The target is the transglycosylase SLT domain-containing protein from Bartonella.

Target sequence: MPESFLERVAMIESKGNPNARNSKSSAGGLYQFLDSTAKQYQLNNKFDPFQATDAMARLTKNNMRYLATALGREPSQAELYLAHQQGPAGAVKLSKIPM

Starting antibody Fv, with heavy and light chains each numbered sequentially: VH: EVQLVQSGAEVKKPGASVKVSCKASGYTFTSYMMHWVRQAPGQGLEWIGGIFPIDGLAKYRRKFQGRVTMTADTSTSTVYMELSSLRSEDTAVYYCTRESDPSSPYALDYWGQGTLVTVSS VL: DVQVTQSPSSLSASVGDRVTITCRSSQSLYSKYFGNLLSWYLHKPGKAPQLLIYGASNRFSGVPDRFSGSGSGTDFTLTISSLQPEDFATYYCLQQLLPPLTFGQGTKVEIK

This is the structural model for those sequences.
Amino acid sequence: MPESFLERVAMIESKGNPNARNSKSSAGGLYQFLDSTAKQYQLNNKFDPFQATDAMARLTKNNMRYLATALGREPSQAELYLAHQQGPAGAVKLSKIPM
Amino acid sequence: EVQLVQSGAEVKKPGASVKVSCKASGYTFTSYMMHWVRQAPGQGLEWIGGIFPIDGLAKYRRKFQGRVTMTADTSTSTVYMELSSLRSEDTAVYYCTRESDPSSPYALDYWGQGTLVTVSS
Amino acid sequence: DVQVTQSPSSLSASVGDRVTITCRSSQSLYSKYFGNLLSWYLHKPGKAPQLLIYGASNRFSGVPDRFSGSGSGTDFTLTISSLQPEDFATYYCLQQLLPPLTFGQGTKVEIK
């Protein structure tokens, strides 16, 4: 299940391009990691697709736990994507379920 | 390896507050949720709440809501639990415990040594 | 809240006996991401609790193979195949599907 989710996120974020860059932020690579998020997950080279995928898998598992705790239920894949996009706290807020 | 070291025993009067610390080592502190569990004399284990150290999101058991605050200091890898308006029934051993790796089925895999909090008049 | 109820509350057994403790949940503990979110702990007076079983049936590192977990959904069992003197303790199940996290009330195992 998480592999197909990760592939979907890569297509949304970069169209599968590990060298993609965002002109308006530090976001880059296959999953458009910000430099701060890359540091948090010990991602040394966000443009290396293997390192980026490993970091994204770890981030997604963290977000699953965070969302499950905050929402009081298991998250949907849409909520997991929203947590990547907005951060897990942002995803809880946009799901309109208060902490 | 993984270690959770708690602050020492406390004796408090009713109405006071207590703040227990739990210093973590041997793993990436911000990657794991931390929980607090207590055991009063002659009672079972009771979950108090848990915290994500990365952003301080905390969830508390309803009976403690309004009396408990959990915080995390990522610079010292330390979690704190503060319990206010203490009563004699808050006398217990308080444990911090780490949630297992996020990729595994959830469990409380490592535990602090416990902190005895005694509330007596 | 999800309630978990252990049975029995206490038991007496001899070294070498097969001991079975059950945990029943008020609702299914099955996670579509992680399977059954039930774990078992051993607790001795004066010591911290110790994880024995996670995910209903997986032994934690260093746990002797005489400990096994089984069950799914709402009904779970911890089995000690041949009770040893060091197994005198109180045993707890824990559900972690939904907060608040809830322990069973405990099962005290006493050596005859």

All structures and binding outcomes here are computed predictions, untested by experiment.

The first design carries light K32Y and is predicted to bind about as readily as the start, which remains the reference for comparison. This CDR-L1 position keeps its backbone hydrogen bond to target Glu74, while the tyrosine trades packing on Glu74 for packing and a hydrogen bond at target Gln77. The exchange appears roughly even.

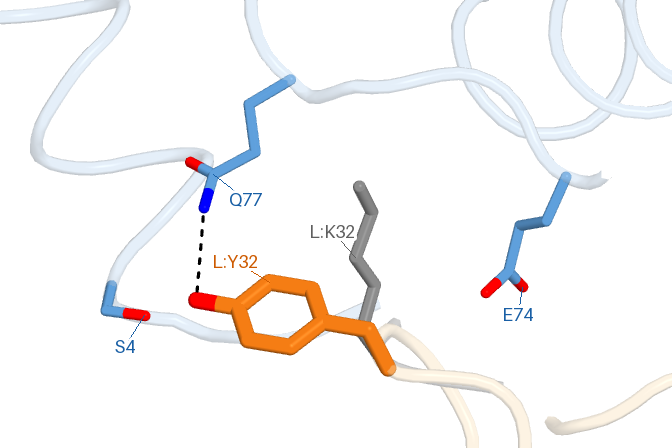
Light K32Y near target Glu74 and Gln77, with the old side chain gray, the new one orange and target residues blue. Here and below, any dashes link polar atoms that lie close in one sampled model; some don't hold up in repeat predictions, and the text doesn't count them.

With heavy I54A, in CDR-H2, the binder roughly matches the reference in modelled binding, and the change is not kept. Alanine still rests against target Gln40 and adds a backbone hydrogen bond to it, suggesting that isoleucine's extra bulk contributes little.

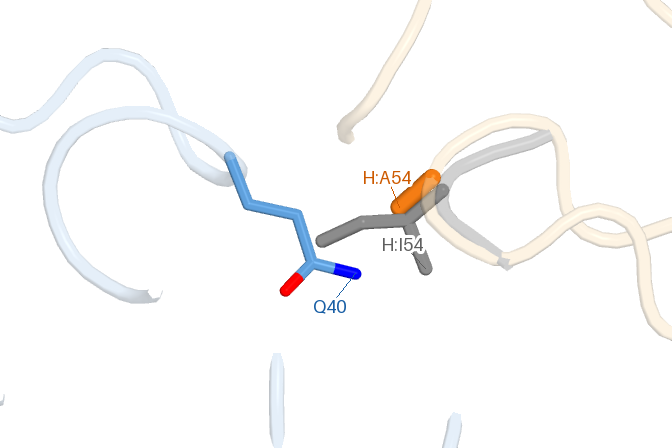
Heavy I54A beside target Gln40.

According to the model, heavy F52T likely has little effect on binding, so the reference stands. The CDR-H2 phenylalanine lies against target Arg65, Tyr66 and Thr69, whereas threonine touches only Asn62. New contacts from heavy Thr30 to target Gln42 and heavy Met33 to target Arg65 may offset the missing ring.

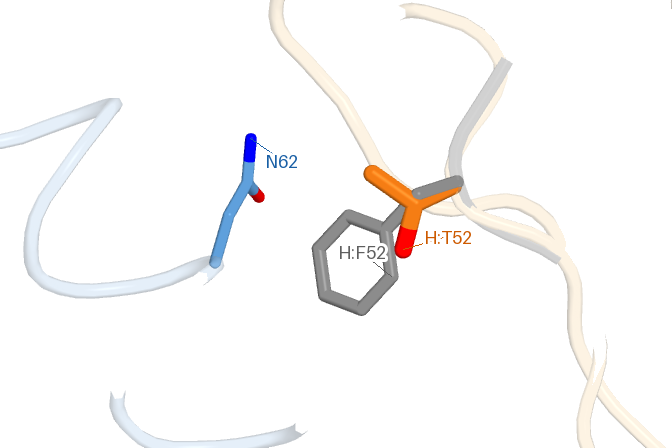
Heavy F52T beside target Asn62.

The modelled complex suggests that heavy P102Y tightens binding, and this design becomes the reference. Proline in CDR-H3 contacts target Lys61 and Asn62; tyrosine keeps Lys61 and reaches Met1 and Ala57. Its broad ring plausibly covers more nonpolar surface, including the carbon stem of the lysine. Light Leu97 also gains a backbone hydrogen bond to target Arg65.

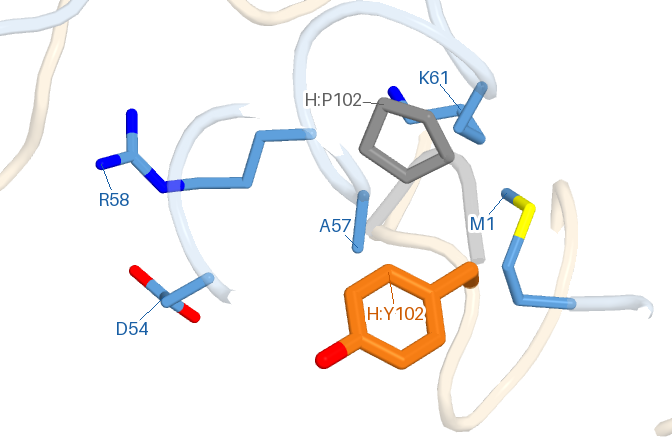
Heavy P102Y among target Met1, Ala57, Arg58 and Lys61.

With light F34Q, predicted binding weakens, and the reference is unchanged. The CDR-L1 phenylalanine packs against target Met1 and Met64, but the polar glutamine retains only Met64. Farther away, heavy Asp55 loses its hydrogen bond to target Tyr66 and heavy Phe52 leaves target Thr69, so the cost may be spread across the interface.

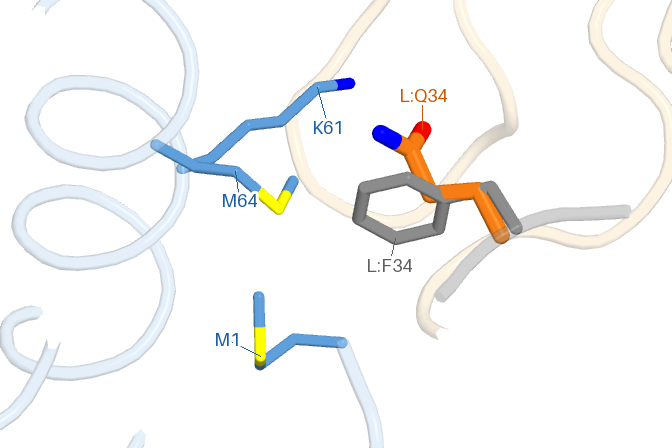
Light F34Q near target Met1, Lys61 and Met64.

Heavy T28W leaves the binder's computed hold about as it was and is not carried forward. In CDR-H1, threonine touches target Gln40 and hydrogen-bonds to Gln42. Tryptophan gives up that bond and lies against target Gln42 and Arg58, apparently a fair swap of polar contact for packing.

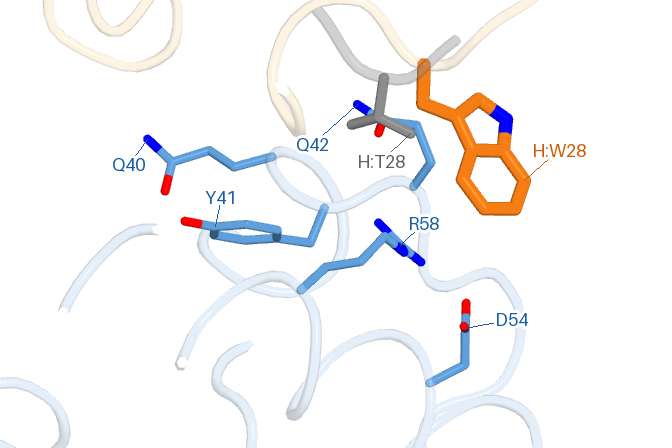
Heavy T28W near target Gln40, Gln42 and Arg58.

The heavy L57F design is predicted to associate more readily than the reference and replaces it. Leucine at this CDR-H2 position reaches only target Tyr66, while phenylalanine also covers Thr69 and Ala70, a turn farther along the helix. With no contacts shifting elsewhere, this wider packing is the likely source of the gain.

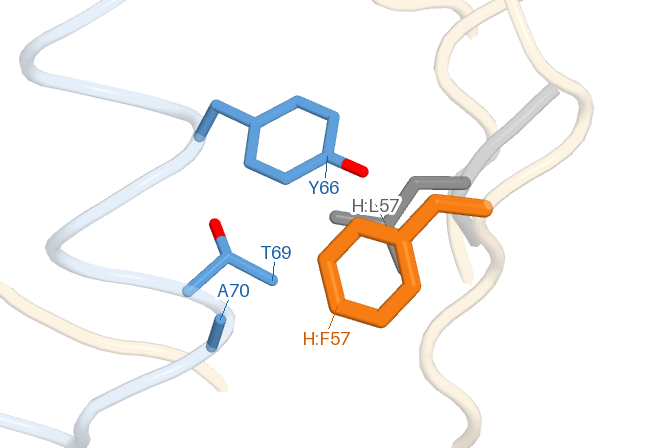
Heavy L57F against target Tyr66, Thr69 and Ala70.

Carrying light Q96L, the binder performs about like the reference in predicted binding, so glutamine stays. Either residue at this CDR-L3 position hydrogen-bonds to target Arg65 through its backbone, which probably explains why the side chain can be exchanged.

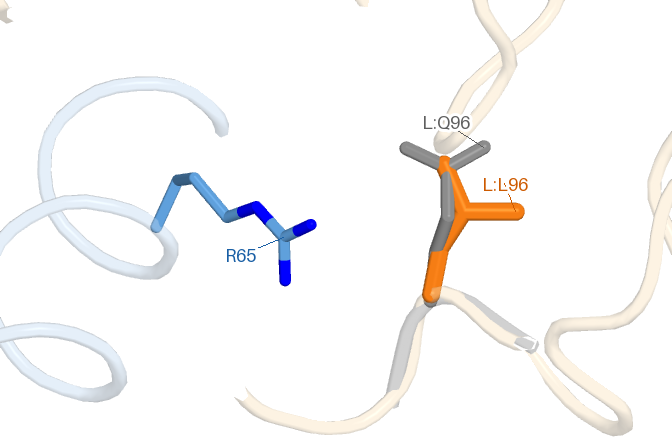
Light Q96L beside target Arg65.

The model indicates that heavy D55L, heavy E99N and light P99L together greatly diminish binding, and none is kept. In the reference, heavy Asp55 hydrogen-bonds to target Tyr66, heavy Glu99 forms salt bridges with target Lys61 and Arg65, and light Pro99 sits against target Thr69. The altered binder cannot be placed reliably, so its contacts are unknown. Removing two carboxylates with polar partners is a plausible cause, but the effects cannot be separated here.

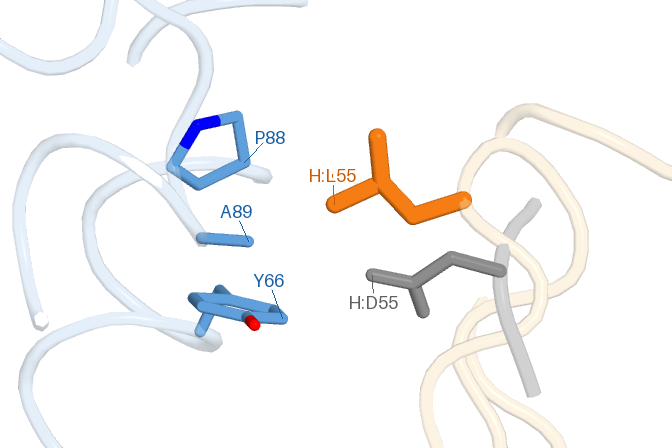
Heavy D55L with target Tyr66, Pro88 and Ala89, in an uncertain placement.

Modelling suggests that heavy F52M, heavy I54A and light Q96D jointly loosen binding, so the reference stands. Heavy Met52 keeps target Arg65 and Tyr66 but swaps Thr69 for Asn62, heavy Ala54 still touches target Gln40, and light Asp96 adds a salt bridge to target Arg65. Meanwhile heavy Asp55 loses target Tyr66 and heavy Phe57 loses target Ala70. These losses may outweigh the new charge pair.

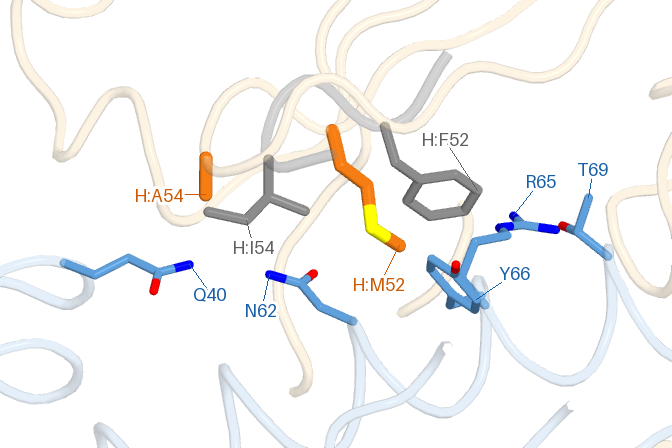
Heavy F52M and I54A near target Gln40, Asn62, Arg65 and Tyr66.

With heavy F52V, light K32S and light L97R, predicted binding weakens sharply, and all three are dropped. Heavy Val52 contacts target Asn62 in place of Arg65, Tyr66 and Thr69. Light Ser32 hydrogen-bonds to target Glu74, which light Arg97 only grazes, and heavy CDR-H1 loses contacts with target Tyr41 and Gln42. Since threonine at heavy 52 shifts contacts similarly without penalty, losing the ring does not by itself explain this result.

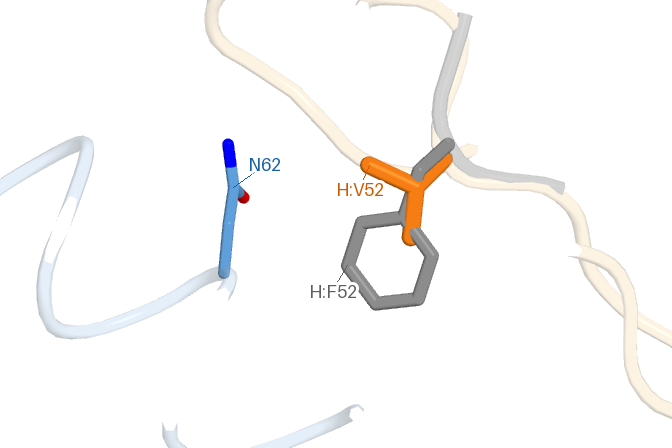
Heavy F52V beside target Asn62.

Heavy D55L alone leaves the computed hold looser and is not adopted. The CDR-H2 aspartate both packs against target Tyr66 and hydrogen-bonds to it. Leucine's side chain cannot make that bond and merely brushes target Gln40 and Tyr41, while heavy Phe52 also slips off target Tyr66. The aspartate appears to help position this loop.

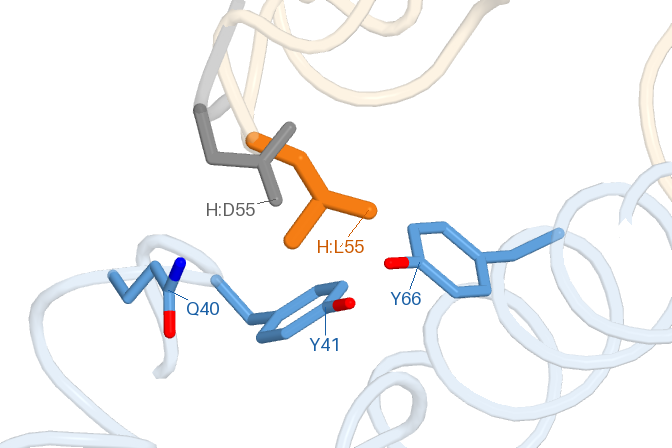
Heavy D55L near target Gln40, Tyr41 and Tyr66.

A design combining heavy E99D, light F34L and light Q96L is expected to bind about as readily as the reference, which stays. The shorter heavy Asp99 keeps the salt bridge to target Arg65 but loses that to Lys61, which gains a hydrogen bond from heavy Ser100. Light Leu34 holds target Met64 while giving up Met1 and Lys61, and light Leu96 preserves the backbone bond to target Arg65. Conserving the charge and some nonpolar packing may suffice.

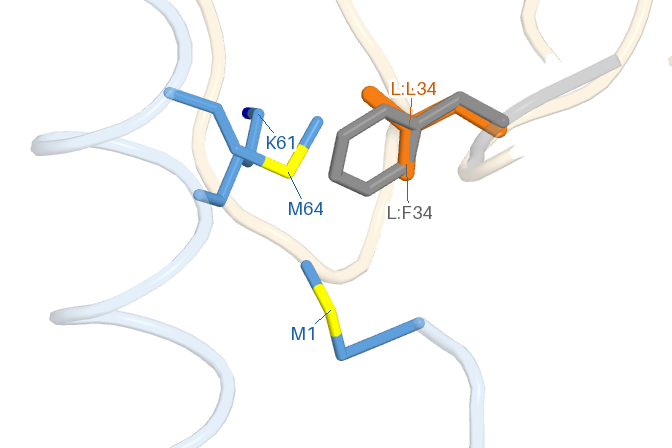
Light F34L near target Met1, Lys61 and Met64.

The binder carrying heavy F57N underperforms the reference in predicted binding, so phenylalanine is retained. Asparagine contacts target Tyr66 but misses Thr69 and Ala70, just as leucine does. Both rank below phenylalanine, supporting the inference that spanning this patch matters.

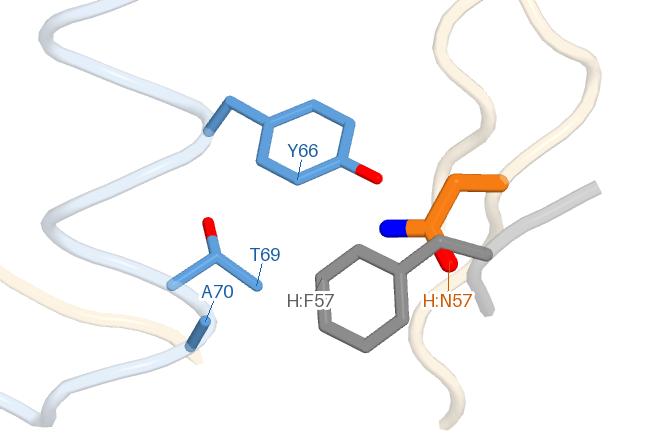
Heavy F57N near target Tyr66, Thr69 and Ala70.

By the model's account, heavy D101V, heavy Y102E and light F34Q together likely enhance binding, and this design becomes the reference. In CDR-H3, Asp101 only skims target Arg58 and Lys61, whereas valine packs against both and against Asn62. Heavy Glu102 gives up the tyrosine's packing and makes a backbone hydrogen bond to target Lys61; its charge may suit this basic patch. Light Gln34 keeps target Lys61 and Met64 but loses Met1. No single change can be credited, and because light F34Q is unfavorable alone in an earlier reference, it may be either outweighed or better accommodated here.

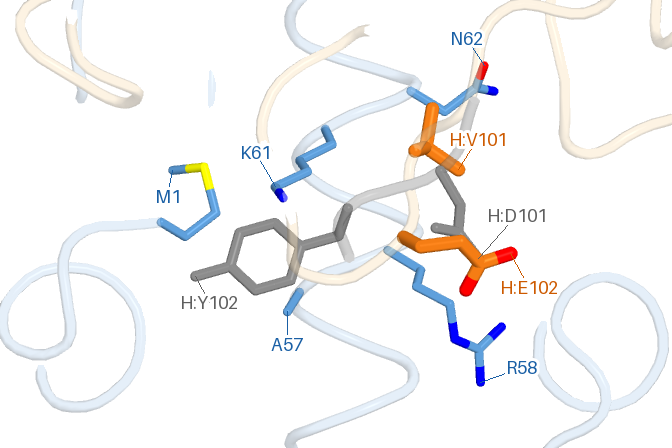
Heavy Y102E and D101V near target Met1, Arg58, Lys61 and Asn62.

That design ranks best overall, differing from the start by heavy L57F, D101V and P102E and light F34Q. Its predicted binding is far better than the start's, although the modelled interface is only moderately confident.

Final sequences: VH: EVQLVQSGAEVKKPGASVKVSCKASGYTFTSYMMHWVRQAPGQGLEWIGGIFPIDGFAKYRRKFQGRVTMTADTSTSTVYMELSSLRSEDTAVYYCTRESVESSPYALDYWGQGTLVTVSS VL: DVQVTQSPSSLSASVGDRVTITCRSSQSLYSKYQGNLLSWYLHKPGKAPQLLIYGASNRFSGVPDRFSGSGSGTDFTLTISSLQPEDFATYYCLQQLLPPLTFGQGTKVEIK

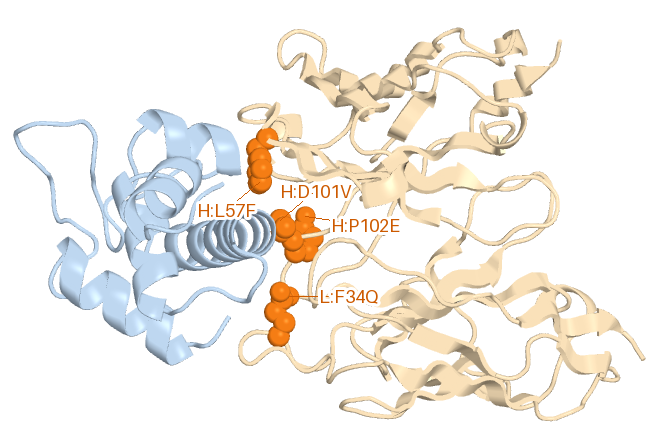
The whole final complex, with the target pale blue, the binder pale orange and side chains that differ from the start as orange spheres.

The predictions favor a binder that follows the target's helical face from Arg58 to Ala70. The clearest preferences are at target Tyr66: an aromatic ring at heavy 57 that also covers target Thr69 and Ala70, and a hydrogen-bonding aspartate at heavy 55. Near target Lys61, they favor either tyrosine at heavy 102 or, better, heavy Val101 and Glu102 combined with light Gln34. An acidic residue at heavy 99 pairs with target Arg65, while light Tyr33 covers target Met64 and Gln77, though neither position is tested alone.

There is room for variation at heavy 28 and 54 and light 32 and 96, and heavy 52 accepts threonine. The predictions disfavor leucine at heavy 55, smaller side chains at heavy 57, glutamine at light 34 on its own, and combinations that remove both acids at heavy 55 and 99 or pull the heavy loops away from target Tyr66, Tyr41 and Gln42.